Q: The target is a fimbrial biogenesis chaperone from Klebsiella pneumoniae: MTCLFAPSLAQDRESLFWLNIKTIPSVKKNEVQANTLQLAIKKRLKFIYRPSAVKGLPEENADKLVWKKIGNQIQVTNPTPFYMNFSVITVGGKTFKPTLPEQTYVAPATERLFTIPAGAVGNTISWKIINDYGTSGKEFHSKY
The starting binder is a nanobody, numbered sequentially along its chain: EVQLVESGGGLVQAGGSLRLSCVASGIGAGLNHAAWYRQPPGNERDWVATIWGDATLYADSVKGRFTVSRDNAKNTLYLQMNSLEPEDTATYYCWDLTRDIWGQGTLVTVSS

The two are predicted to dock like this:
Amino acid sequence: MTCLFAPSLAQDRESLFWLNIKTIPSVKKNEVQANTLQLAIKKRLKFIYRPSAVKGLPEENADKLVWKKIGNQIQVTNPTPFYMNFSVITVGGKTFKPTLPEQTYVAPATERLFTIPAGAVGNTISWKIINDYGTSGKEFHSKY
Amino acid sequence: EVQLVESGGGLVQAGGSLRLSCVASGIGAGLNHAAWYRQPPGNERDWVATIWGDATLYADSVKGRFTVSRDNAKNTLYLQMNSLEPEDTATYYCWDLTRDIWGQGTLVTVSS
């Protein structure tokens, strides 16, 4: 596996890549007459490159996300150079359920909209960030 | 305690330039991670730009026209705004991201 040498990647923020891995199990040679199902296991792995100039950790800075209501949606703004990977988002007492992989994070210097879950009440939001070790840290709270 | 004071706002014609300043004062008032936000009339605050140590980040709407910078000797954050458009009309706020402190804002009005 070749490390990406990255003079073409931004050096002032993290970059995200998807690595596709396809695994095909071996089939024994002498089973020609049997019906053989060959399963390909396709996995996508999220890979984040952090340039050395980007100081700090995403979990240390997850309190810097800014949330606001726009119509029936909630917008998060990420003013930091980190990808913020959510383990959970709770809006008005209801857990947000992502339907697309892109809804599980907010990119550096970017905004993202979420539909407010049905049955959410009030103006509270809480979230947790997946740290560099793949574990969930403390819960952050705000109002929108 | 640390306080932030923005200045440099005013009325400018479309296509013009302004330079905003945000001065941090108080004991330990260095700015390391800071941002500019703006609030257009009748709207909520929008992110404009961030300085994060030596890194700078910009909203798409201002990229190429605005430049954020910092003078550590003066504890001052700057926003150089060029090629101003009427849509840039807003109150501009400085945010100390480390201390979670906001300034009181400076009004920029861009007329066509």
Where do they meet?

A: The site spans target loops (Gln11 to Arg13, Ala53 to Lys55, Pro79 to Phe82), helical Asn61 and Lys64, and strand residues including Val66, Lys68, Thr77 and Ala109. The binder approaches with CDR2, CDR3 and part of its framework. Every structure and outcome here is computed rather than measured.

Q: What does Leu57Phe, in CDR2, do to predicted binding?

A: It weakens it. Leu57 rests against the target's Asp12, Arg13, Thr80, Pro81 and Ala109. With phenylalanine, no reliable pose emerges, so the contacts cannot show why. The starting design remains the incumbent, the best so far.

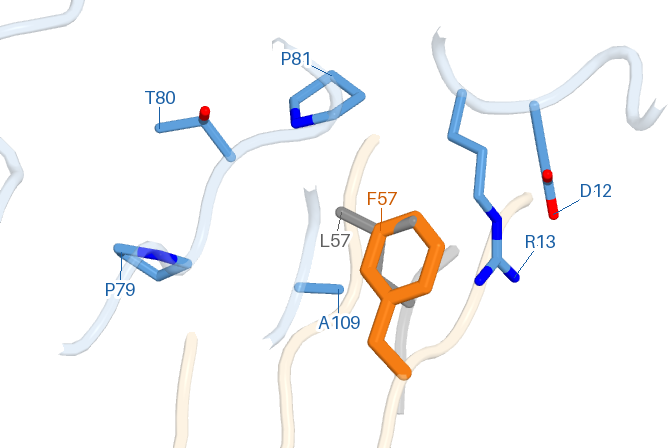
Leu57Phe near target Asp12, Arg13, Thr80, Pro81 and Ala109, with the old side chain gray, the new one orange and target residues blue. Each close-up shows one of several predicted models, with close polar atoms joined by dashes; the text goes by what most predictions agree on, which may be fewer bonds.

Q: Is Asp100Asn, in CDR3, a predicted gain, a loss or neutral?

A: A gain, and it joins the incumbent. The mutation removes a negative charge, but neither side chain touches the target consistently, so the contacts leave this unexplained.

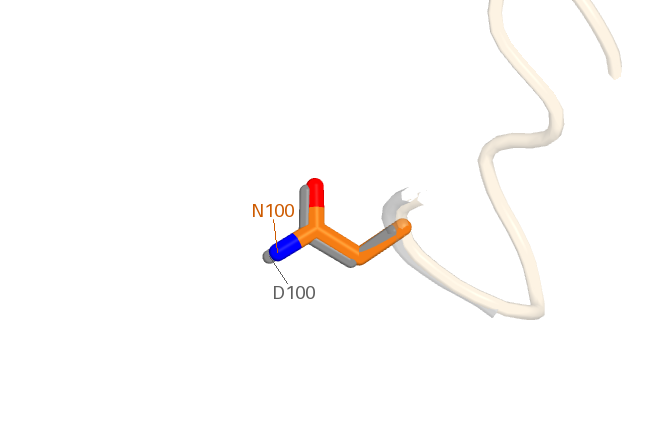
Asp100Asn, with no target residue close enough to draw.

Q: Do Leu57Asp and Trp95Asn together raise predicted binding?

A: They don't; they lower it sharply. Leu57 covers the target's Thr80, Pro81 and their neighbours, while CDR3's Trp95 lies against target Lys64 and Val66. The variant has no dependable pose. Losing two hydrophobic surfaces may be the cause, but the mutations' shares cannot be separated.

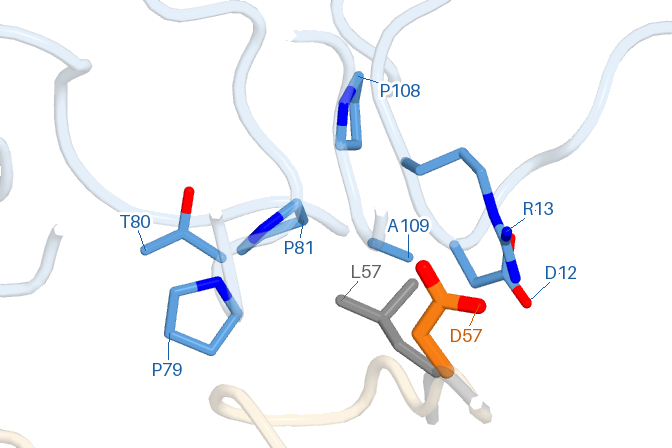
Leu57Asp laid onto the earlier pose, near target Arg13, Thr80, Pro81 and Ala109.

Q: Is modelled binding enhanced by His33Glu, in CDR1?

A: Yes, and the incumbent takes it. Neither residue makes a lasting target contact. An acid might suit this lysine-rich site from a distance, but that is only an inference.

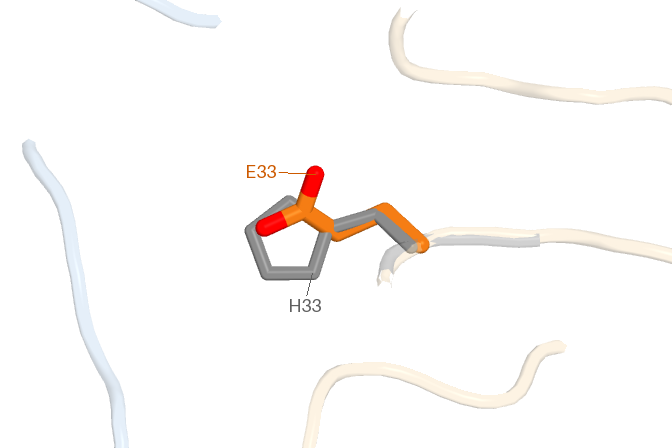
His33Glu, with no target residue near enough to show.

Q: Is Ala55Phe, in CDR2, predicted to strengthen or weaken binding?

A: To weaken it. Alanine touches only the target's Asp12, whereas phenylalanine also reaches Gln11, Ala53 and Val54. The rigid ring may fit awkwardly between these loops despite its extra contacts.

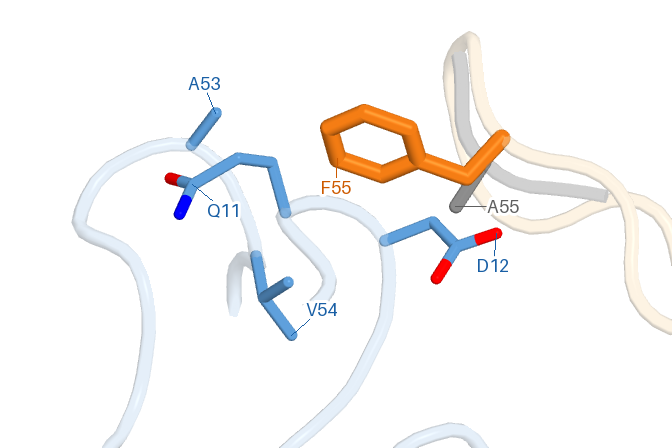
Ala55Phe beside target Gln11, Asp12, Ala53 and Val54.

Q: Which way does predicted binding move with Leu57Ile?

A: Steeply downward. Isoleucine keeps leucine's contacts with target Arg13, Thr80, Pro81 and Ala109 and adds Asp12, so lost contacts are not the explanation. It branches closer to the backbone, which suggests that shape matters here.

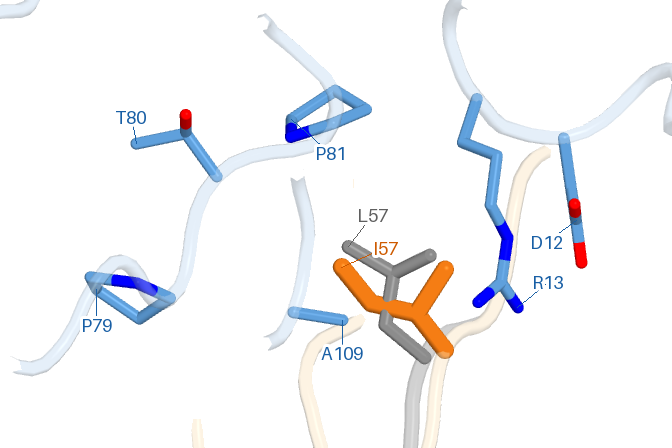
Leu57Ile among target Asp12, Arg13, Thr80, Pro81 and Ala109.

Q: What consequence does Thr50Ala, in CDR2, have for computed binding?

A: It becomes much weaker. Thr50 sits against the target's Pro79 and hydrogen-bonds to its backbone. Alanine has no hydroxyl and only grazes that proline. A new backbone hydrogen bond from binder Thr56 to target Arg13 apparently cannot compensate.

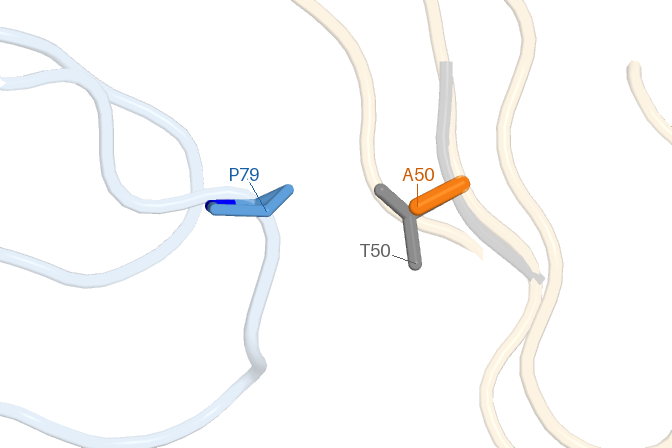
Thr50Ala next to target Pro79.

Q: Is Thr50Ile with Trp95Glu expected to be a gain, a loss or neutral?

A: A large loss, with no trustworthy pose. Isoleucine cannot supply the hydrogen bond to target Pro79, and glutamate replaces the ring lying on target Lys64 and Val66. The previous trial makes the missing hydroxyl a suspect, though either mutation could contribute.

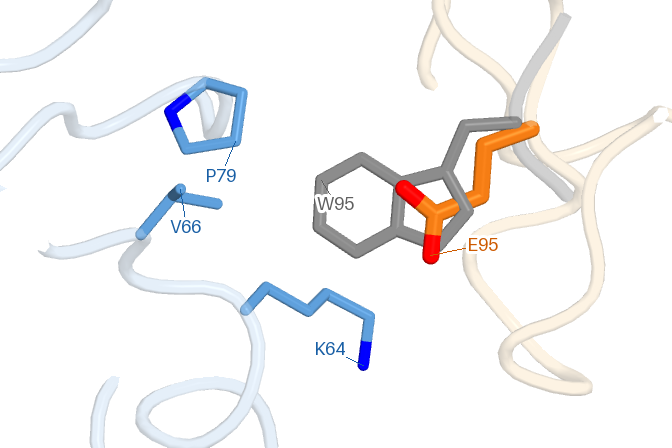
Trp95Glu laid onto the earlier pose, near target Lys64, Val66 and Pro79.

Q: Does Leu97Tyr, in CDR3, raise predicted binding?

A: It does, and it is carried forward. Leucine touches only the target's Lys64, while tyrosine also reaches Pro79. A flat ring probably suits the lysine's long hydrocarbon stem. The gain comes even though binder Glu44, Thr50 and Trp52 stop packing against target Lys68, Pro79 and Thr80, respectively.

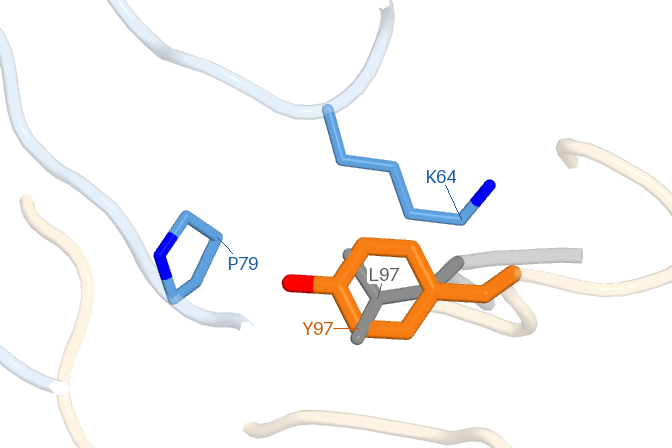
Leu97Tyr with target Lys64 and Pro79.

Q: Is computed binding enhanced by Leu57Ala?

A: No, it is greatly diminished, and the pose becomes uncertain. A methyl group is presumably too small to span target Arg13, Thr80, Pro81 and Ala109 as leucine does.

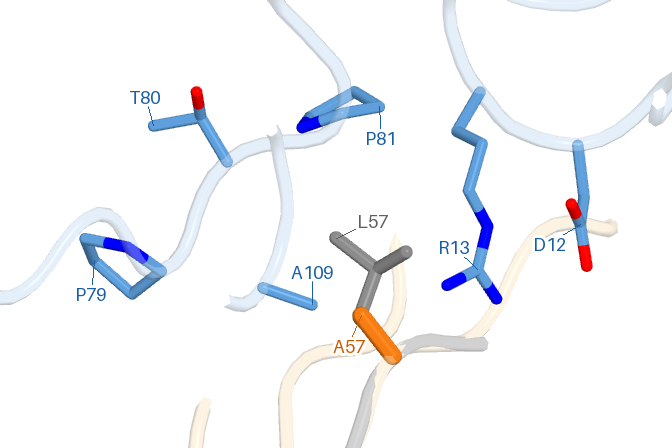
Leu57Ala laid onto the earlier pose, near target Arg13, Thr80, Pro81 and Ala109.

Q: Is Ala55Leu predicted to strengthen or weaken binding?

A: Neither; it stays about the same, and the incumbent stands. Leucine keeps the target's Asp12 and adds Ala53 and Val54, while binder Trp52 regains target Thr80. Smaller and more flexible than phenylalanine, leucine seems to fit without adding much.

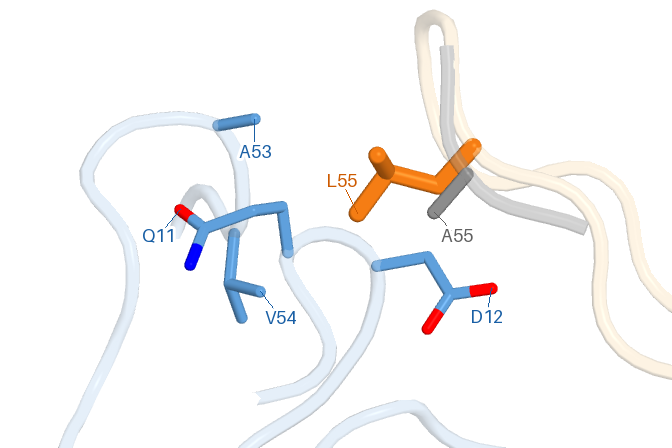
Ala55Leu beside target Gln11, Asp12, Ala53 and Val54.

Q: Which direction does modelled binding take with Ala55Leu plus Trp95Val?

A: Upward, and both mutations enter the incumbent. Leu55 again touches target Asp12, Ala53 and Val54. By now Trp95 has no regular target contact, and valine makes none either. Since Ala55Leu alone is neutral, Val95 or the pairing seems responsible, though the contacts don't show how.

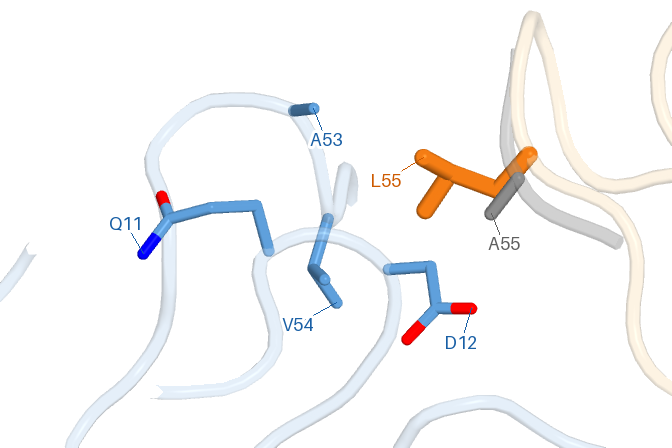
Ala55Leu in the double variant, near target Gln11, Asp12, Ala53 and Val54.

Q: What do Trp52Tyr and Leu55Asp do to predicted binding?

A: It becomes far weaker, and no convincing pose remains. CDR2's Trp52 hydrogen-bonds to the backbone of target Lys55 and lies against Asn61, Lys64, Pro81 and Phe82. Tyrosine is smaller and places its donor differently, while Asp55 would bring a like charge near target Asp12. Either could be costly.

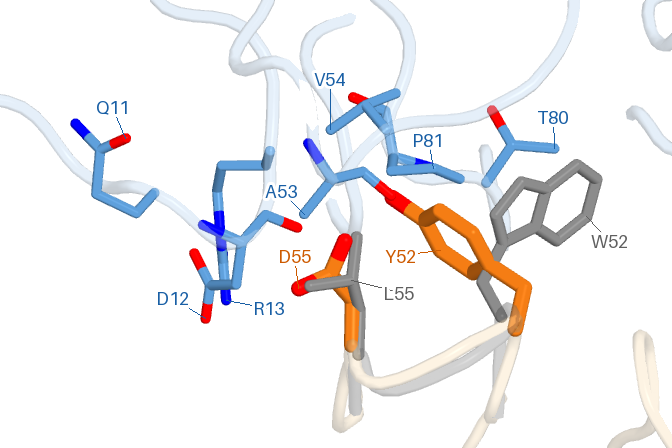
Trp52Tyr and Leu55Asp laid onto the earlier pose, near target Asp12, Ala53, Val54 and Pro81.

Q: How would you label Tyr97Ile: predicted gain, loss or neutral?

A: A heavy loss. Both side chains touch the target's Lys64, now Tyr97's only steady partner, and binder Trp52 recovers target Thr80. The contacts alone don't explain the drop, but leucine also trails tyrosine here, suggesting a preference for the ring.

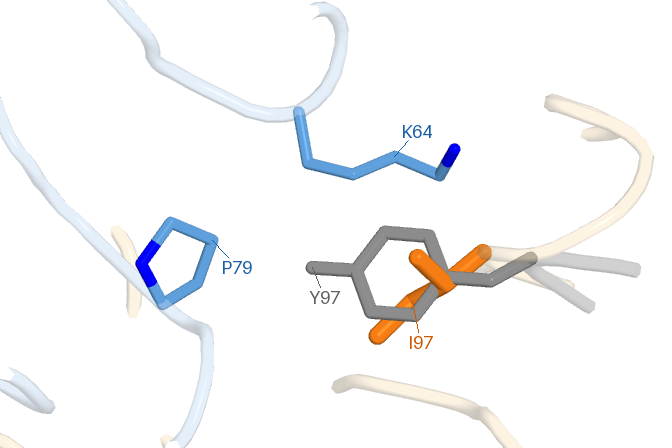
Tyr97Ile with target Lys64 and Pro79.

Q: Does Leu57Tyr raise modelled binding?

A: It doesn't; binding is about flat, so leucine stays. Tyrosine keeps target Arg13, Pro81 and Ala109, gives up Thr80, and both touches Asp12 and hydrogen-bonds to its backbone. That bond may explain why it is tolerated when phenylalanine is not, although those trials start from different incumbents.

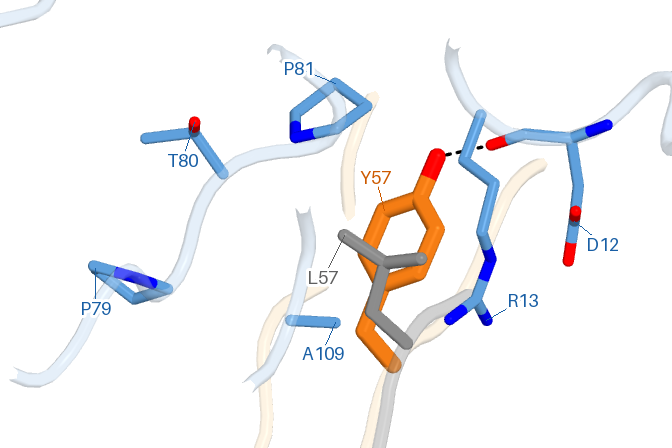
Leu57Tyr among target Asp12, Arg13, Thr80, Pro81 and Ala109.

Q: Is predicted binding enhanced by Thr50Asp with Tyr97Leu?

A: No, it is severely diminished, with no credible pose. Aspartate normally cannot donate a hydrogen bond to the backbone carbonyl of target Pro79, and leucine removes the ring from target Lys64. Earlier designs hold a pose with Leu97, which casts suspicion on Asp50, but both may contribute.

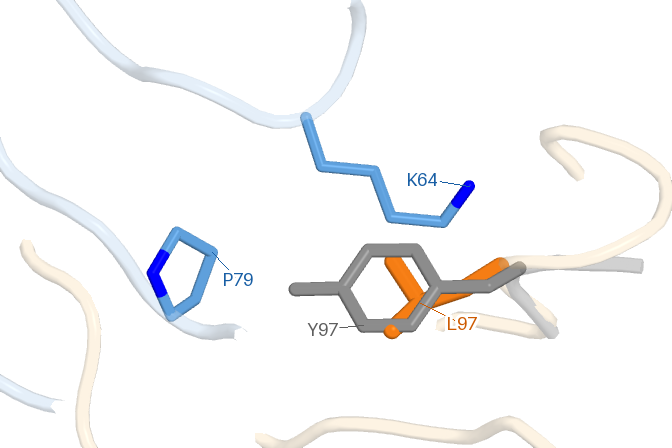
Tyr97Leu laid onto the earlier pose, near target Lys64 and Pro79.

Q: Which design is best overall?

A: The one carrying His33Glu, Ala55Leu, Trp95Val, Leu97Tyr and Asp100Asn. It has a confidently modelled interface and is predicted to bind far better than the start.
Its sequence is: EVQLVESGGGLVQAGGSLRLSCVASGIGAGLNEAAWYRQPPGNERDWVATIWGDLTLYADSVKGRFTVSRDNAKNTLYLQMNSLEPEDTATYYCVDYTRNIWGQGTLVTVSS

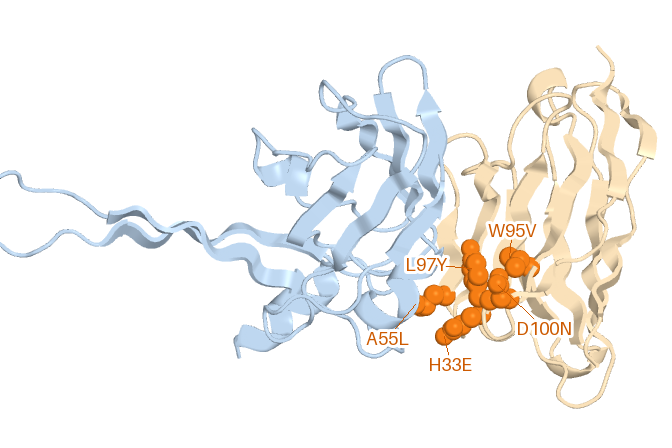
The final complex, with the target pale blue, the binder pale orange and side chains that differ from the start as orange spheres.

Q: What does this target want from a binder?

A: The predictions favor a close fit around the target's Pro79 to Phe82 loop. On the binder, that means a hydroxyl at 50 for the Pro79 backbone, and leucine at 57, with tyrosine about equal. They also favor Tyr97 against target Lys64. Trp52 bridges several parts of the site and looks worth keeping, though it is never mutated alone.

The binder's framework supplies the rest, untested by mutation. Trp47 covers target Thr77, Pro79 and Ala109, while Arg45 makes a backbone hydrogen bond and Asp46 a salt bridge with target Lys68. Away from steady contact, the predictions favor Glu33, Asn100 and, alongside Leu55, Val95.

They disfavor alanine, isoleucine or phenylalanine at 57, phenylalanine at 55, isoleucine at 97 and any tested replacement of Thr50. Acids at 50, 55, 57 or 95 appear only in poorly faring pairs, so they warrant caution. Extra contacts alone do not ensure better predicted binding.